The target is the core-binding (CB) domain-containing protein from Faecalitalea cylindroides.

Target sequence: MAIYSRMHNGKKQWQYRTYYKAIDGSRKQKNSKWFDTKKEAVLEESVFIQRKKDEPYCNLTFKEVCDLWMEQNYRRLKPTTCYTKKVYINMLSPFHDIKIENIKSVDVDTFFESKKSKS

Starting minibinder: DEAFRRARSFLRDFEATSDVSDSVRSIARRILRRIREFRREIRRAGGDDDDSARIERQPLYQEALLLMDIFMFYRRRRRRRREEEE

Structure prediction before any mutation:
């Protein structure tokens, strides 16, 4: 947690720079906009940190989790394997926009039954 | 077929010892059942000579494995974040 100040057009402004844990487990930095008061910068940092704690992995869509999975694994996989995984991710498109915590077993059954009848 | 064995072994150990949400557990169990059904169908139809390669070429089998991998990846990440907050 760090609060920075600057002079801009004769006015002192304040920025928070804070670290948070991204969905992939990596540590990332947020640099805020410049606020007119230090109090405002401190308050907005607290709101951001609380939102990141309340923004659990359960708000991610299935596609967002797929993208994170690919980002973490692409270096360990051969290029042809990465391509094949992308093809199969695309075939799971009925799940893409659904929040992953909201996917239920009936949705999975429906997906496989629809594929079974078409193939 | 290393990915299938890993997912199956992980799910067995996981169901025996973990306090996982019923929704995630039910999804994993359904996917694993589908994978077992595919293996049985291939084995019954053609014997064992090329069963593993034939199963791996089935698009629906690969989609099931990937779905399993994505859910396991998500669950592992959620578990790590919870532990760090404690």

All structures and binding outcomes here are predictions, with no experimental measurements behind them.

Step 1. When p.Leu67Met/p.Ile70Tyr is modeled in the binder, the complex is destabilized. In the starting design, Leu67 rests against target Phe62, Phe95, Val108 and Phe112, and Ile70 against target Phe62, Val65, Cys66 and Trp69. The variant cannot be placed reliably. Tyrosine may be too bulky for this hydrophobic patch, though neither swap is tested alone.

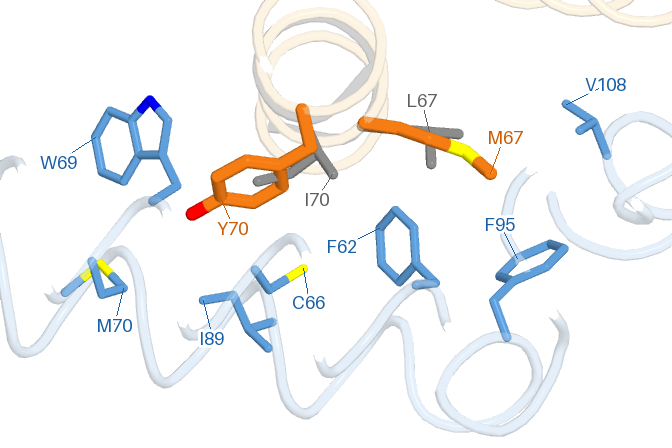
Binder p.Ile70Tyr/p.Leu67Met near target Phe62, Trp69 and Phe95, with old side chains gray, new ones orange and target residues blue. Each close-up shows one of several predicted models, with close polar atoms joined by dashes; the text follows the consensus of the predictions, so the two can differ.

Step 2. The binder with p.Leu60Val/p.Glu63Asp/p.Leu67Lys is predicted to fall far short of the starting design. Before the swaps, Leu60 lies against target Phe112 and Lys115, and Glu63 forms a salt bridge with that lysine. Afterward, no dependable pose emerges. Burying a charge among the target's aromatic rings at binder position 67 is a plausible cause.

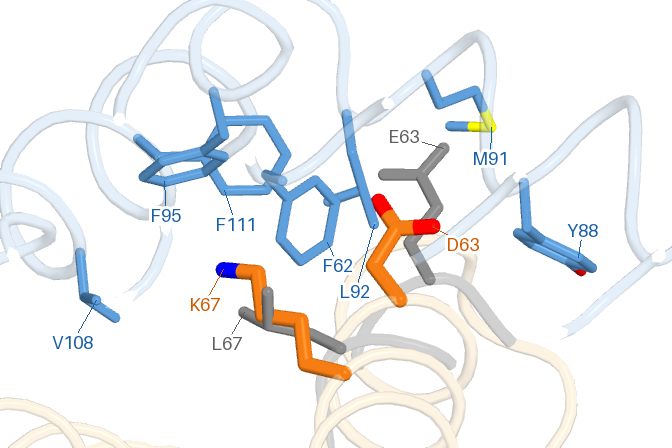
Binder p.Leu67Lys/p.Glu63Asp with target Phe62, Tyr88, Met91 and Phe95.

Step 3. For binding the target, p.Glu56His/p.Arg81Asn is expected to make the binder superior to the starting design. On the binder's third helix, His56 reaches target Ser119, whereas glutamate had no steady partner. Asn81 stays against target Tyr57 and hydrogen-bonds to it, replacing arginine's bond to the target Lys52 backbone. Either swap could help, and both carry forward.

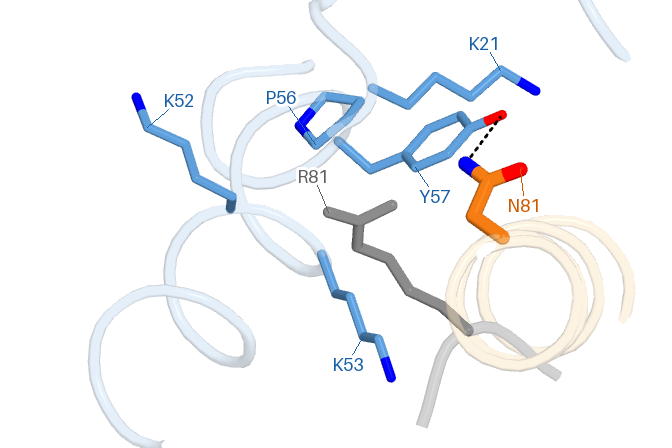
Binder p.Arg81Asn beside target Lys52, Lys53 and Tyr57.

Step 4. Under p.Ser26Leu/p.Arg75Lys/p.Arg82Leu, predicted affinity moves downward from the best design so far. Leu26 cannot make serine's hydrogen bond to target Ser105. Leu82 gives up arginine's contacts with target Lys53 and its salt bridge to target Asp54, while binder position 75 has no steady contact either way. The lost polar interactions may together explain the decline.

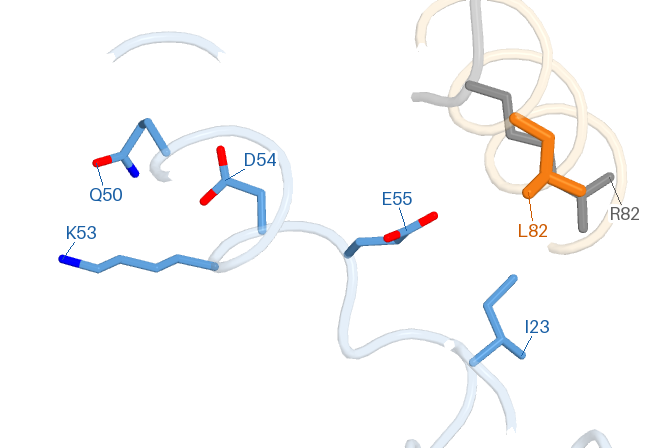
Binder p.Arg82Leu near target Gln50, Lys53 and Asp54.

Step 5. Bottom line on p.Leu67Ile/p.Ile70Leu: much poorer predicted binding. The original side chains both touch target Phe62 and its hydrophobic neighbors, but the variant has no trustworthy placement. Because these swaps preserve size and hydrophobicity while moving the branch points, this patch appears sensitive to shape.

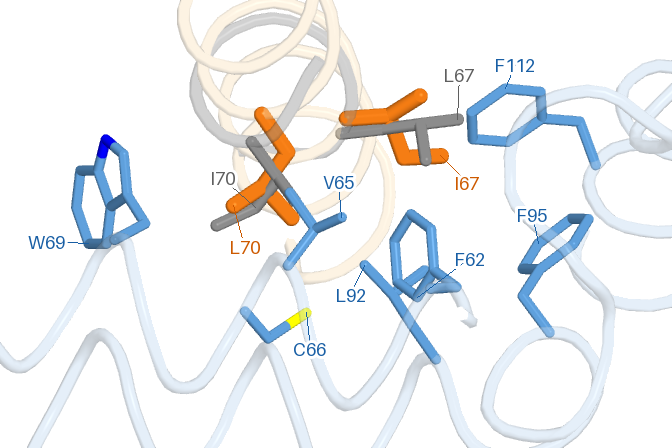
Binder p.Ile70Leu/p.Leu67Ile among target Phe62, Val65, Trp69 and Phe95.

Step 6. Once p.Ile27Val/p.Leu66Met is made, the modeled interaction is strengthened. Val27, on the binder's second helix, keeps isoleucine's contacts with target Ile103 and Lys104. Met66 retains leucine's packing against target Trp69, Tyr88, Ile89 and Leu92 and also reaches Lys85. Methionine's longer, flexible chain may fit better, although binder Ser26 also gains a backbone hydrogen bond to target Ser105. Both swaps are kept.

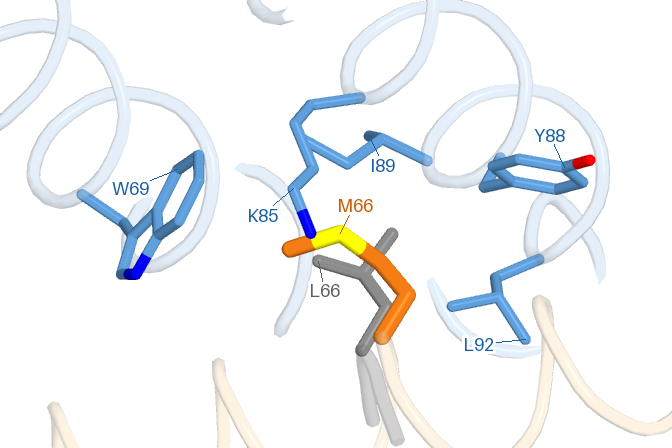
Binder p.Leu66Met with target Trp69, Lys85, Tyr88, Ile89 and Leu92.

Step 7. When p.Phe14Ile/p.Leu67Met/p.Phe73His is modeled, the complex is greatly stabilized. Met67 keeps target Phe62, Leu92 and Phe95 as partners and trades Phe112 for Val108. His73 covers the same target residues as phenylalanine (Val65, Leu68, Trp69 and Gln72), and binder position 14 stays off the interface. Elsewhere, binder Phe71 gains target Phe62, and binder Ser23 bonds to the target Glu101 backbone.

Methionine may let the hydrophobic surfaces settle together, but the credit belongs to the set, and all three swaps carry forward. The acceptance of Met67 here points to Tyr70 as the likelier problem in step 1.

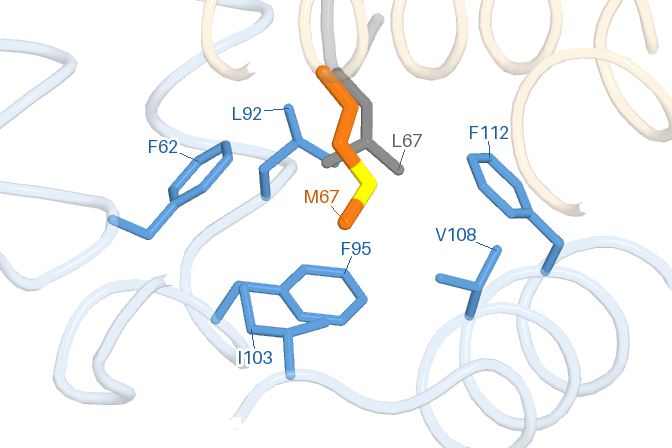
Binder p.Leu67Met among target Phe62, Leu92, Phe95, Val108 and Phe112.

Step 8. The binder with p.Val24Phe/p.Ser26Arg roughly matches the best design so far in predicted binding. Phe24, like valine, only grazes target Glu101. Arg26 loses serine's hydrogen bonds to target Ser105, which suggests they are dispensable here and may not alone explain step 4. Neither swap is kept.

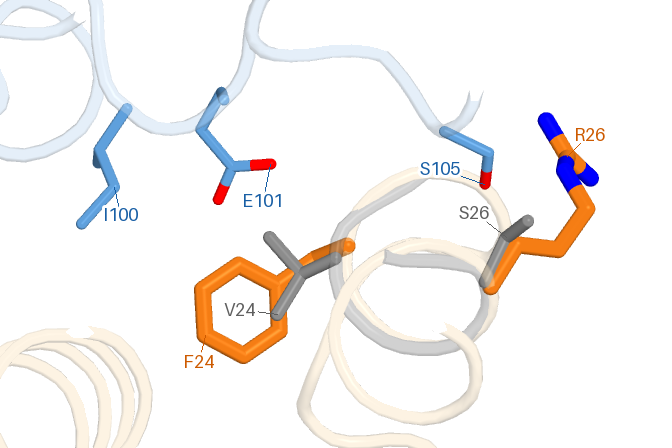
Binder p.Ser26Arg/p.Val24Phe near target Ile100, Glu101 and Ser105.

Step 9. In computed binding, p.Glu2Pro/p.Ser23Gln/p.Ile31Val leaves the binder on par with the best design so far. Gln23 keeps the hydrogen bond to the target Ile103 backbone but drops the one to Glu101. Val31 meets target Val108 as isoleucine did, and binder position 2 remains out of contact. The swaps are set aside.

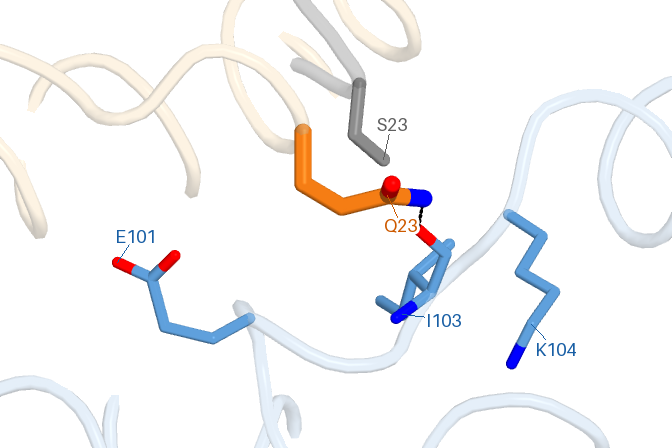
Binder p.Ser23Gln beside target Glu101, Ile103 and Lys104.

Step 10. Under p.Ser18Arg/p.Ile31Val/p.Ala64Gly, computed affinity drops sharply. Binder loop position 18 has no steady partner before or after, and Val31, tolerated in step 9, still meets target Val108. Suspicion falls on Gly64, which only brushes target Phe112 where alanine sat against it. Removing that methyl group may both leave a gap and loosen the binder's helix.

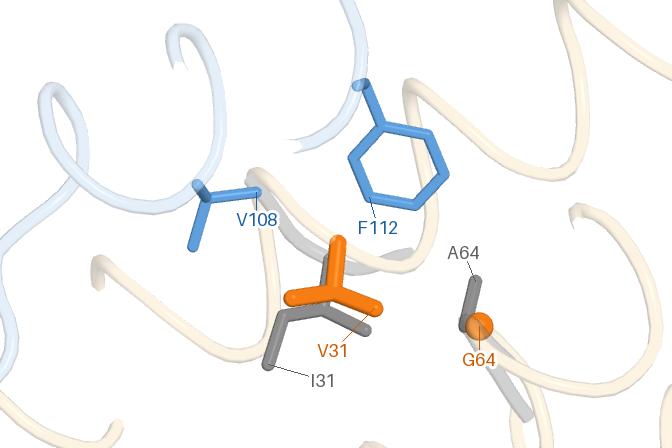
Binder p.Ile31Val/p.Ala64Gly with target Val108 and Phe112.

Step 11. Bottom line on p.Ser23Gln/p.Glu85Arg: predicted binding is essentially unaffected. Gln23 again loses the bond to the target Glu101 backbone. Arg85 lies against target Gln50 and Lys53, where glutamate made no lasting contact, but packing so near the binder's end may be worth little. The pair is not retained.

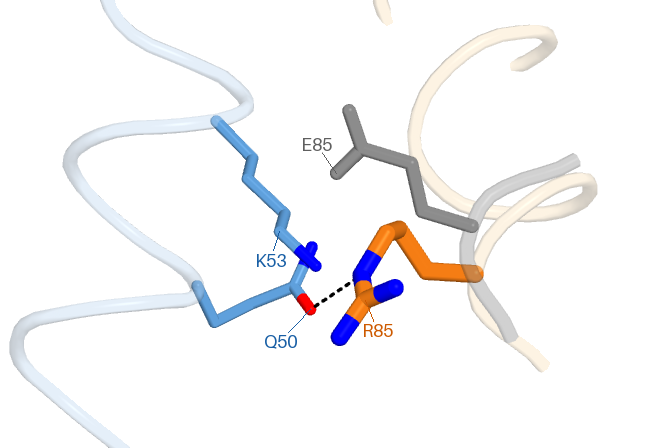
Binder p.Glu85Arg beside target Gln50 and Lys53.

Step 12. Once p.Phe38Tyr/p.Leu60Phe/p.Tyr74Phe is made, the predicted interaction is undermined. Binder positions 38 and 60 both lose touch with target Lys116. Phe74 keeps tyrosine's packing and adds target Cys58, but lacks the hydroxyl that bonded to target Glu101. Binder Arg30 and Arg34 also stop packing against target Asp109, so the cost may be spread over several sites.

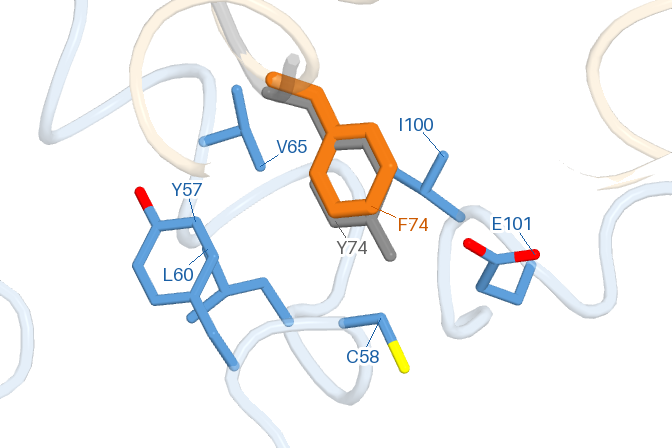
Binder p.Tyr74Phe with target Cys58, Val65, Ile100 and Glu101.

Step 13. When p.Arg57Phe/p.Arg82Ala is modeled, the complex is about as stable as before. Phe57 removes a positive charge near target Lys116 but also gives up most of the contact, effects that may cancel. Binder Arg82 has no steady partner by this stage, and neither does alanine. The best design so far stands.

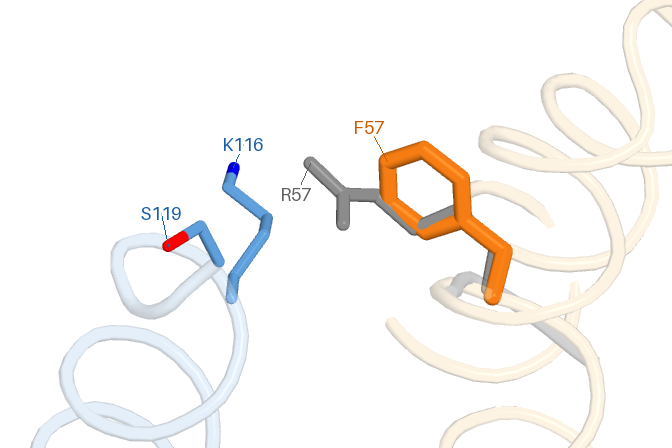
Binder p.Arg57Phe near target Lys116 and Ser119.

Step 14. The binder with p.Arg80Ala/p.Asn81Ile is predicted to match the best design so far. Ala80 loses only a glancing contact with target Gln72, and Ile81 skims target Tyr57 just as asparagine now does. Both positions look peripheral, and the swaps are dropped.

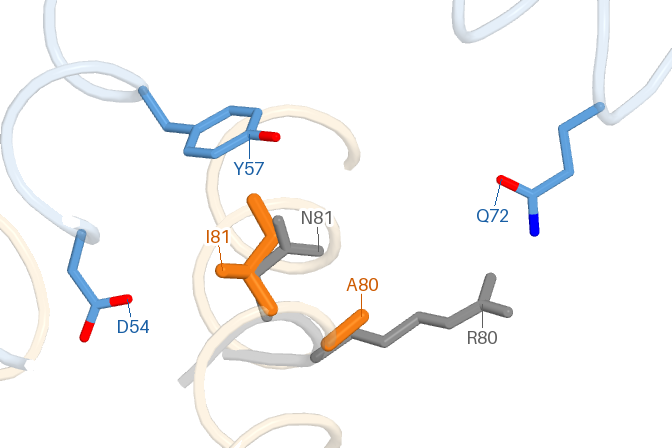
Binder p.Asn81Ile/p.Arg80Ala with target Asp54, Tyr57 and Gln72.

Step 15. For binding the target, p.Ile70Lys/p.Tyr74His is expected to make the binder far inferior to the best design so far. Ile70 sat in the target's hydrophobic patch, while Tyr74 lay against target Val65 and Ile100 and bonded to Glu101. With no reliable pose, the new contacts are unknown. A buried lysine is probably costly, and histidine may lack tyrosine's reach.

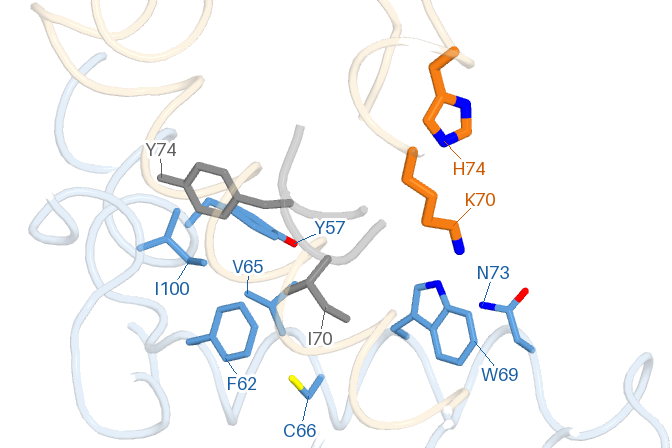
Binder p.Tyr74His/p.Ile70Lys laid onto the earlier design's pose, with target Phe62, Val65, Trp69 and Ile100.

Step 16. Under p.Ser23Gln/p.Arg34Glu/p.Arg77His, modeled affinity moves steeply downward. Binder Arg34 formed salt bridges with target Asp109 and Glu113. Glutamate instead puts a negative charge beside Glu113, a likely penalty despite a new bridge to target Lys116. Gln23 keeps serine's bonds to the target backbone, while His77 moves from target Leu68 to Tyr57 and Gln72 and may share the blame.

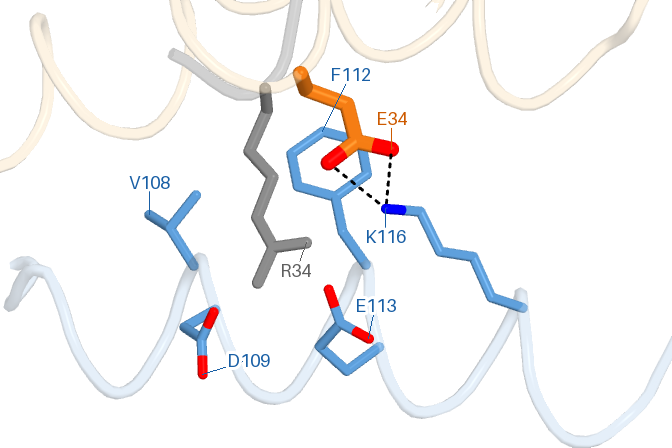
Binder p.Arg34Glu near target Asp109, Phe112, Glu113 and Lys116.

Step 17. Bottom line on p.Gly47Arg/p.Glu63Val: little change in computed binding. Val63 forfeits the salt bridge to target Lys115 but nestles against target Tyr88, Met91, Leu92, Phe111 and Phe112, so hydrophobic packing may make up for the charge pair. Binder loop position 47 stays out of contact. Neither swap is adopted.

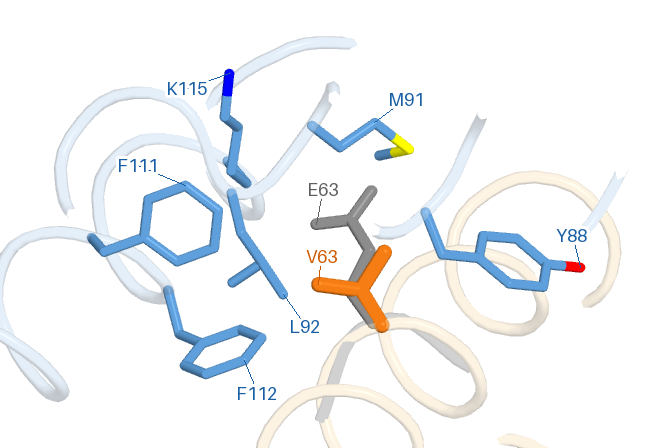
Binder p.Glu63Val among target Tyr88, Met91, Phe111, Phe112 and Lys115.

Step 18. Once p.Val27Gln/p.Tyr74Ile is made, the modeled interaction is severely undermined. Polar Gln27 loses valine's contact with target Ile103. Ile74 still touches target Val65 and Ile100 and adds Tyr57, but loses the bond to Glu101. The binder shifts, and its Ser21 and Ser26 lose their hydrogen bonds to the target. Either original residue may help hold the helices in place.

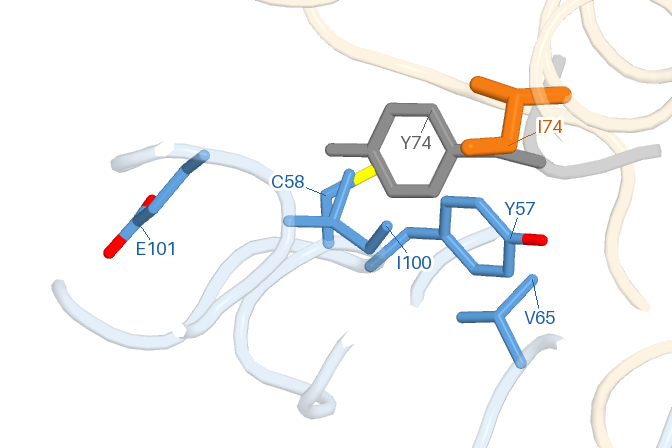
Binder p.Tyr74Ile with target Tyr57, Val65, Ile100 and Glu101.

Step 19. When p.Arg34Gln/p.Arg82Leu/p.Glu85Lys is modeled, the complex's stability is essentially unaffected. Gln34 stays against target Phe112 without arginine's salt bridges, and binder positions 82 and 85 remain unengaged. This suggests that step 16 suffers more from charge repulsion, or from His77, than from the missing bridges. The swaps are not kept.

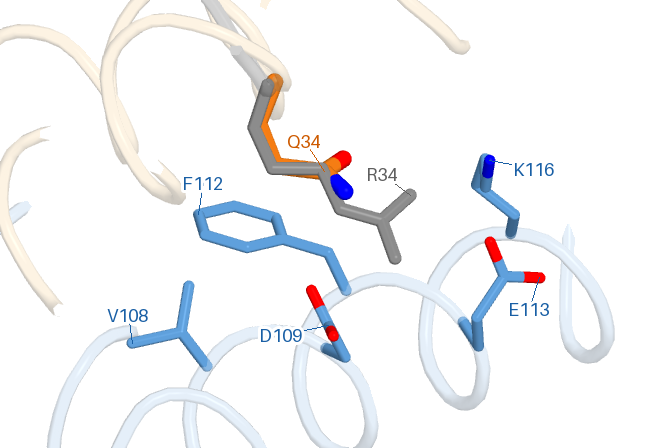
Binder p.Arg34Gln near target Asp109, Phe112, Glu113 and Lys116.

The best design overall comes from step 7 and is predicted to bind far better than the start, with a confidently modeled interface. It carries p.Phe14Ile/p.Ile27Val/p.Glu56His/p.Leu66Met/p.Leu67Met/p.Phe73His/p.Arg81Asn.

Final sequence: DEAFRRARSFLRDIEATSDVSDSVRSVARRILRRIREFRREIRRAGGDDDDSARIHRQPLYQEALMMMDIFMHYRRRRRRNREEEE

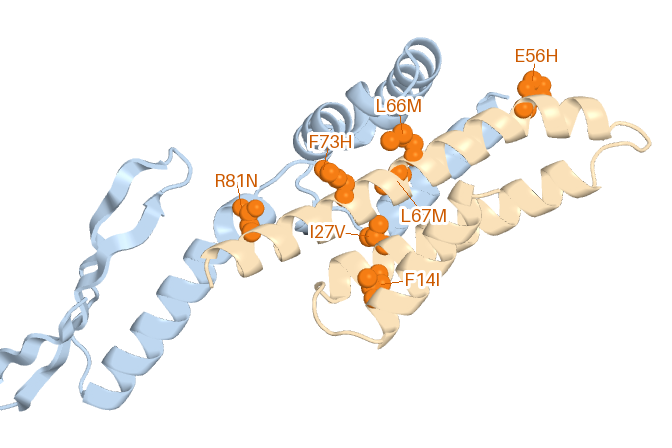
The whole final complex, with the target pale blue, the binder pale orange and side chains that differ from the start as orange spheres.

The predictions favor a closely fitted hydrophobic face on the binder's third helix: flexible methionines at 66 and 67, isoleucine at 70 and phenylalanine at 71, set against the target surface around Phe62, Trp69, Leu92 and Phe95. On either side, they favor alanine at 64 against target Phe112 and tyrosine at 74, which both packs and hydrogen-bonds to target Glu101. On the second helix, they favor a compact hydrophobic residue at 27 beside target Ile103, and a positive or neutral polar one at 34 facing target Asp109 and Glu113. Binder position 63 accepts glutamate or valine, and the C-terminal end of the best design tolerates varied swaps.

Although inferred from combined swaps, the binder changes that the predictions disfavor are lysine or altered branching at 67 and 70, a bulky ring at 70, glycine at 64, a polar residue at 27, a negative charge at 34 and replacement of Tyr74.